Researcher: Which surface of the glutamine amidotransferase YafJ, from Pseudomonadota, does this nanobody cover?

The target sequence is: MCQLLAMNSSKPAALGFSFAGFAERGGRTDEHRDGWGIAYHSGSGCTLLTDHLAAIDSPLAAQVQQHPVKAKNIVAHIRKATQGRIAPENTHPFARELWGKTWSFAHNGDLKTWRAPANAHYQASGDTDSEQAFCHLLARLRTQFPAGEPARAALRAAIAEVAKDIAAHGTFNFILSDGELLFAHCSTHLHYVIREYPFSVAQLIDCERSIDFRQHNHLDDRIAVIATHPLTQNEDWLAFAPGELKLFAGGTLLPANDAAPQGVYIQISY

The starting nanobody is: EVQLVESGGGVVQPGGSLRLSCVASRIINSNSAFAWYRQTPGNQRDWLATILFEDRTWYADSVKGRFTVSRDNAKNTVYLQMNSLRPEDTALYYCRDDQHQYWGQGTLVTVSS

Modelled complex:
Amino acid sequence: MCQLLAMNSSKPAALGFSFAGFAERGGRTDEHRDGWGIAYHSGSGCTLLTDHLAAIDSPLAAQVQQHPVKAKNIVAHIRKATQGRIAPENTHPFARELWGKTWSFAHNGDLKTWRAPANAHYQASGDTDSEQAFCHLLARLRTQFPAGEPARAALRAAIAEVAKDIAAHGTFNFILSDGELLFAHCSTHLHYVIREYPFSVAQLIDCERSIDFRQHNHLDDRIAVIATHPLTQNEDWLAFAPGELKLFAGGTLLPANDAAPQGVYIQISY
Amino acid sequence: EVQLVESGGGVVQPGGSLRLSCVASRIINSNSAFAWYRQTPGNQRDWLATILFEDRTWYADSVKGRFTVSRDNAKNTVYLQMNSLRPEDTALYYCRDDQHQYWGQGTLVTVSS
């Protein structure tokens, strides 16, 4: 089973501290040695960095930790291969275009004998079930909404339906982002924490490192961090229920029925 | 569908310089990331340098201060300027982008006295 890490933030934020703990699971504190990747969303686009080396042994992963990139949405993955070759094309996250923007996807699980139906729009480059599931999900959205991106409630409902259909065949923990929204679906293990005022000191589980978020964040910063397993002590990580799809925007968890926003946060004028 | 074509390799004496080019068949932009790798026979490909976003560059310790990655988006080209070359820099050099997950044939650099 692979592991997932993601961030959805009110403003561009770095994920370097959480990624440092996550990368330890890529060969030191866990057995996820079969590659890693990270996706940074910027504007309508997405930048992917992937490596076939274990994260603990990857000089590129060290750069990610030491020189953090700020983004509103970040998706990362460490791989423990059960299917597919150890190769860059089989390393998450995956990225594809839909509705004029880049979507990123990372999956943790095994879909067993499930195979994506052929479609005219999205073809897998590698040989993983995960990439097939992503291509299928986007094809379903494109077919259901041929006029373009629907309202958020319709989009969430459509993604939930596809997730339910695919999860009937196996373990389907995933992160999906379009650069503003972040969808997270749980089959087995997924957790999240919201970092917001008042900020605190956090300690990594996987190594002896701490950070004082009071020194790195402003009053109106709000950051959701999603991970397969909690990354820090002294933070209130909340577990997903199996089968649950959660939607994050602006660093906040949106209500399940997409009622009125959870509140108004103040943006500094630019 | 994206093709990457590396060029500029050759034979050079220790302490010399070479500039490698990588021409992409697609339009590249500020969200594109490109990396240079090298490989010696019997070994895995080693990451050397990455250029991401318009102005961010990262380097492996073995080449930091000697190699410079850059790009010209108007020409769809990524460059690797290699200075102070050493015999251990002898390798096949590859360019890779974040959207195209195949490797080209590479360009051979030989550093010999």

Modeller: It covers a largely hydrophobic patch formed by the target's strand from G45 to T50, a helix bearing P59, L60, Q63 and V64, and loops carrying H67, V69 and P88. All structures and outcomes here come from computation, with nothing measured experimentally.

Researcher: What happens with F53Y and W58H, both in the binder's CDR2?

Modeller: Predicted binding is greatly reduced, so the starting design stays the incumbent. Binder F53 rests against target T47 and V69, while W58 spans target L49, L60, Q63, V64, H67 and V69. Both replacements are more polar, which may suit this patch poorly, but the variant cannot be placed reliably, so its contacts are unknown.

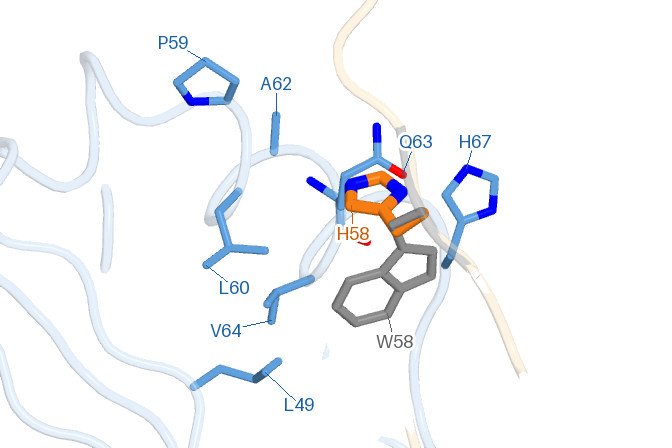
W58H overlaid on the earlier pose near target L49, L60, Q63 and H67, with the old side chain gray, the new one orange and target residues blue. Dashes in these pictures mark polar contacts in a single prediction; the text follows the consensus of the predictions, so the two can differ.

Researcher: And R96V with Q101W, in CDR3?

Modeller: That variant ranks far worse and is dropped. Binder R96 hydrogen-bonds to target T50 and touches P88, whereas valine makes no lasting contact. The tryptophan meets target T50 and P88, where glutamine only grazed P88 and E89. Its added packing may not repay the lost hydrogen bond, though either mutation could be responsible.

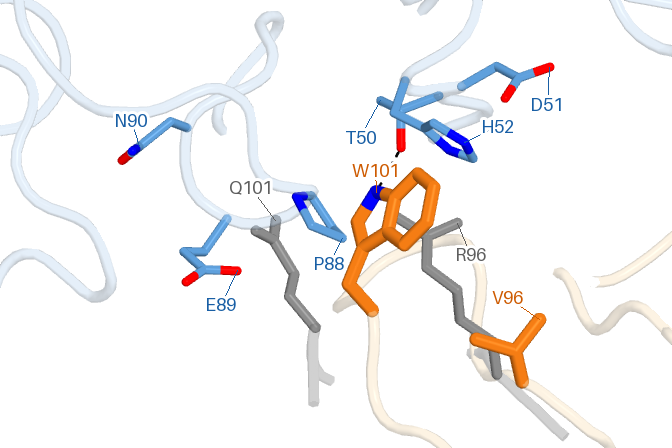
Q101W and R96V beside target T50, H52, P88 and E89.

Researcher: How do D98F and Q101N fare in that loop?

Modeller: They are predicted to boost binding, and both enter the incumbent. Binder D98 touched only target L48, while phenylalanine reaches L48, L49 and L60. N101 settles against target E89, although binder R56 loses its hydrogen bond to the target's H67 backbone. Replacing a charge with an aromatic ring among leucines plausibly helps, but the two mutations' contributions cannot be separated.

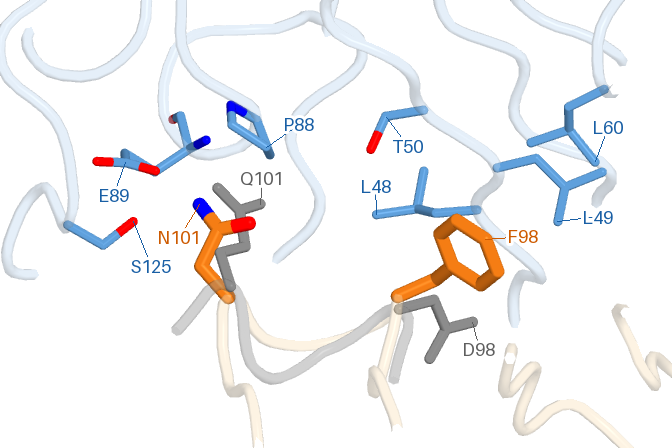
Q101N and D98F with target L48, L49, L60 and E89.

Researcher: What about W58M together with R96F?

Modeller: Predicted binding is essentially unchanged, and the incumbent stays. Methionine retains target L49, Q63 and V64 from tryptophan's wider footprint. Phenylalanine merely brushes target P88, giving up arginine's hydrogen bonds to the backbone and side chain of target T50. New contacts, from binder L52 to target T47 and binder F98 to target T50, may offset those losses.

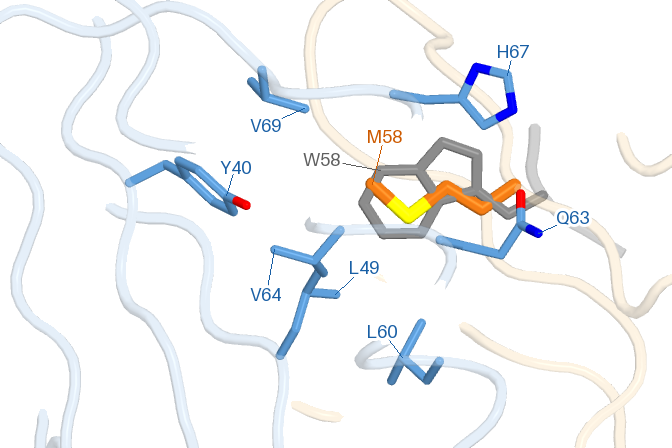
W58M among target L49, L60, Q63, V64 and H67.

Researcher: Suppose CDR2 takes L52S and W58Y.

Modeller: The result is a far poorer predicted binder and is set aside. Binder L52 only skims target T47 and V69, while W58 lies across the strand and helix. Serine and tyrosine offer less hydrophobic surface and add hydroxyls, a possible cost here, but there is no dependable model of their contacts.

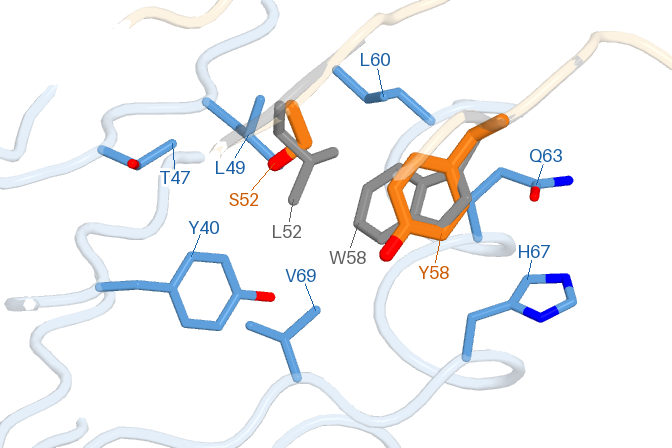
W58Y and L52S overlaid on the earlier pose near target T47, L49, Q63 and V69.

Researcher: How does L52R do alongside F53H?

Modeller: It is predicted to bind much more weakly, so neither mutation is kept. In the incumbent, F53 lies against target Y40, T47 and V69, with L52 at the edge of that patch. A charge and a polar ring may be hard to accommodate there, although the variant's placement is too uncertain to show this.

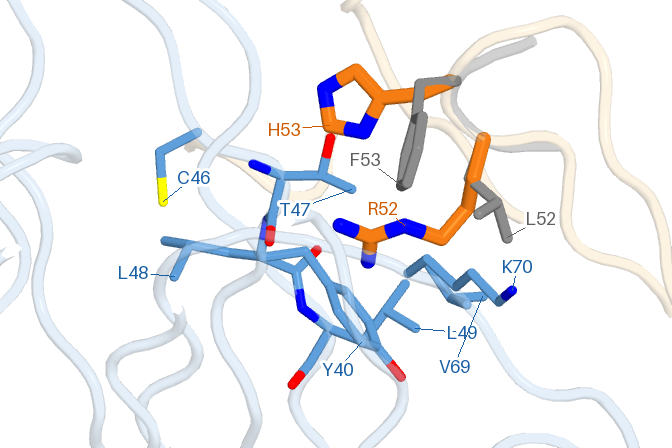
F53H and L52R overlaid on the earlier pose beside target Y40, T47 and V69.

Researcher: What comes of F53R with N101M?

Modeller: This pair ranks far below the incumbent, which stands. Arginine puts a charge where phenylalanine met target Y40, T47 and V69, and methionine replaces a polar neighbor of target E89. Either could be a chemical mismatch, but no trustworthy arrangement emerges to distinguish them.

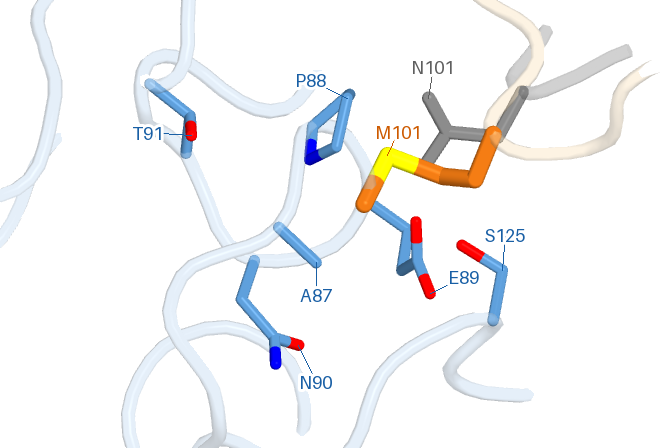
N101M overlaid on the earlier pose near target P88, E89 and N90.

Researcher: And E54G with W58I, in CDR2?

Modeller: Predicted binding falls steeply, and the variant is discarded. Binder E54 has no persistent target contact, but glycine could loosen the loop. Isoleucine, branched near the backbone, may fit poorly where tryptophan covered the target's helix. Both ideas are tentative, since the new contacts cannot be established.

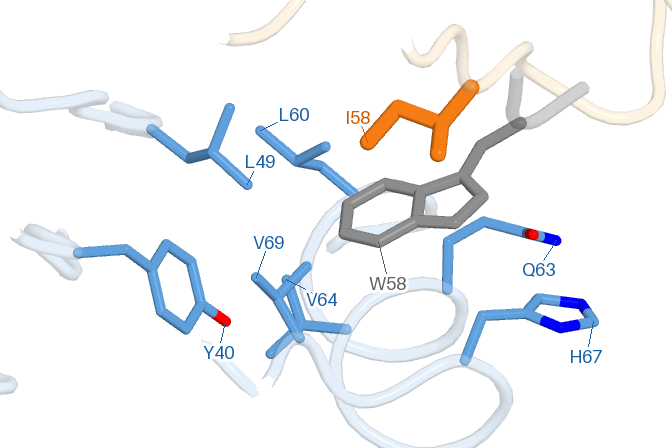
W58I with target L49, L60, Q63, V64 and H67.

Researcher: What do the binder mutations T50H and L52Y do in CDR2?

Modeller: They are predicted to diminish binding sharply and are not carried forward. Binder T50 lightly touches target L49 and L60, as L52 does target T47 and V69. Two rings might crowd this space, though the complex is too uncertain to confirm a clash.

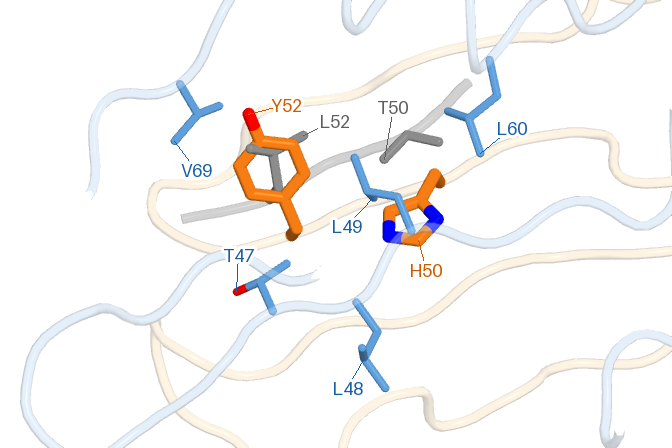
L52Y and T50H facing target T47, L49, L60 and V69.

Researcher: Back in CDR3, how about R96D with F98Y?

Modeller: That ranks much worse, leaving the incumbent in place. Aspartate reverses the charge and forfeits arginine's hydrogen bonds to target T50, with no stable contact in return. Tyrosine keeps target L48, L49 and L60 and adds T50, while binder L52 gains target L49. The lost bonds are a plausible cause, but tyrosine's hydroxyl could also be costly among leucines.

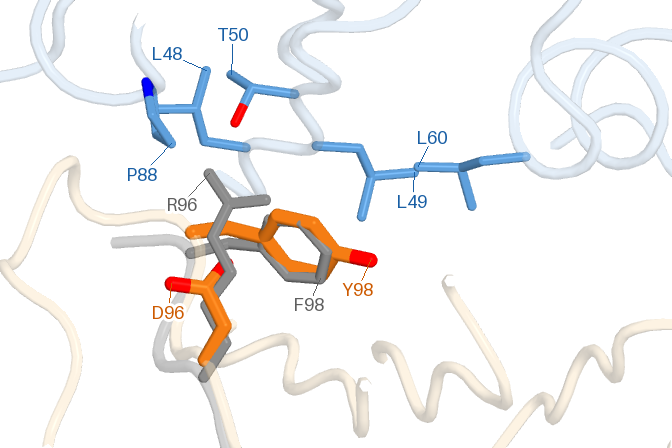
F98Y and R96D near target L48, L49, T50 and L60.

Researcher: What does F53L do by itself?

Modeller: It is predicted to bind more tightly and becomes the incumbent. Leucine keeps phenylalanine's contacts with target T47 and V69 but gives up Y40. The gain belongs to this mutation, although the contacts alone do not explain it. Perhaps a smaller, still hydrophobic side chain fits more comfortably.

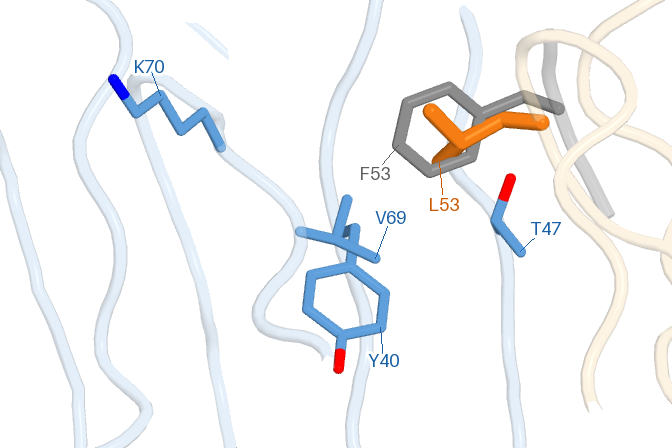
F53L beside target Y40, T47, V69 and K70.

Researcher: And S32D in CDR1, combined with W58L?

Modeller: Predicted binding is improved, and both mutations are carried forward. Neither serine nor aspartate at binder position 32 holds a steady contact. Leucine retains only target Q63 and H67 from tryptophan's footprint, and binder N31 loses its contact with target C46. These losses do not account for the improvement, and neither mutation can take sole credit.

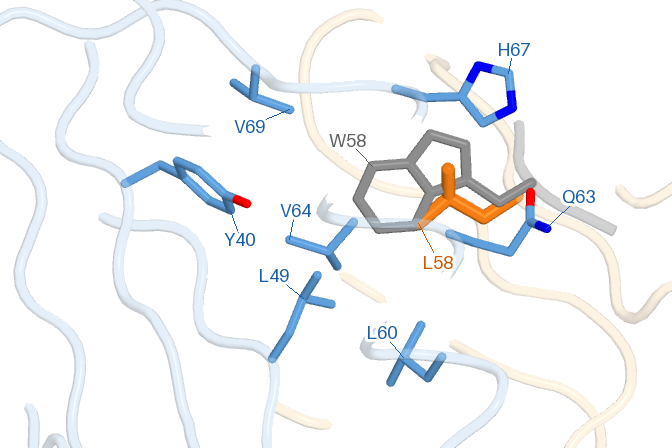
W58L among target L49, L60, Q63 and H67.

Researcher: How does R56I in CDR2 fare with R96E in CDR3?

Modeller: It is a poorer predicted binder, so both arginines stay. Binder R56 now hydrogen-bonds to the target's P68 backbone and leans on V69, and isoleucine keeps only the V69 contact. Glutamate at 96 loses the bonds to target T50 and finds no stable partner. Losing polar contacts at both sites probably contributes.

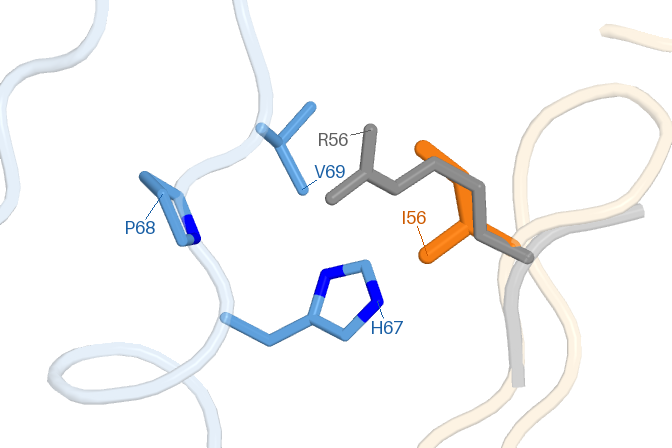
R56I next to target H67, P68 and V69.

Researcher: What about the binder's T50L alone?

Modeller: Predicted binding is reduced, and threonine is retained. Leucine presses against target L49 and L60, which threonine only grazed. Elsewhere, however, binder R56 loses its packing with target V69, F98 with target L48, and N101 with target E89. The extra bulk may shift the binder enough to outweigh the local gain.

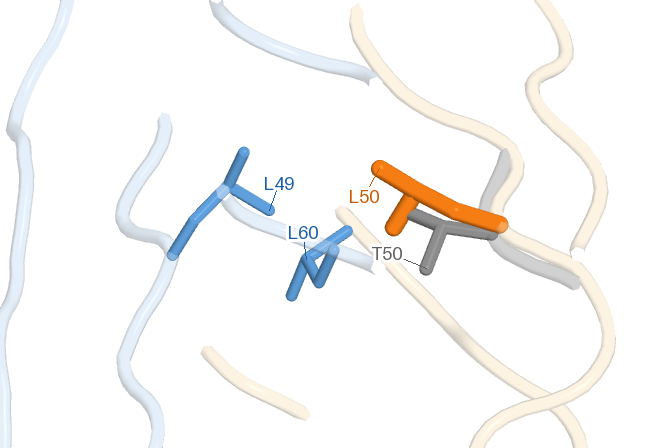
Binder T50L with target L49 and L60.

Researcher: Which design comes out best overall?

Modeller: The one carrying S32D, F53L, W58L, D98F and Q101N, which ranks far better than the start and has a confidently predicted interface.

Its sequence is: EVQLVESGGGVVQPGGSLRLSCVASRIINSNDAFAWYRQTPGNQRDWLATILLEDRTLYADSVKGRFTVSRDNAKNTVYLQMNSLRPEDTALYYCRDFQHNYWGQGTLVTVSS

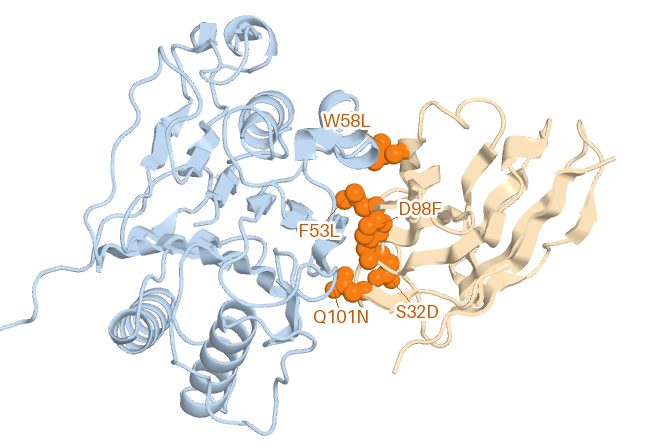
The whole final complex, with the target pale blue, the binder pale orange and side chains that differ from the start as orange spheres.

Researcher: So what does this target want from a binder?

Modeller: The predictions favor well-fitted hydrophobic side chains bordered by hydrogen bonds. Binder F98 covers target L48, L49, T50 and L60, L53 meets target T47 and V69, L52 adjoins target T47, and L58 sits on target Q63 and H67. Of these, only leucine at 53 is shown to help by itself. Framework W47 covers the target's helix, and binder N31 hydrogen-bonds to target S42 and T47, though neither is varied.

Around that core, the favored design has R96 bonding to target T50, R56 bonding to the target's P68 backbone, and the small, polar N101 beside target P88 and E89. Variants with valine or an acid at binder position 96 rank worse, while one with phenylalanine holds level.

The predictions argue against extra bulk at binder position 50 and, less certainly because the mutations come in pairs, against polar or charged groups at 52 and 53. At 58, leucine and methionine appear acceptable, whereas histidine, tyrosine and isoleucine occur only in much poorer predicted binders. On this surface, a wider footprint alone does not ensure better predicted binding.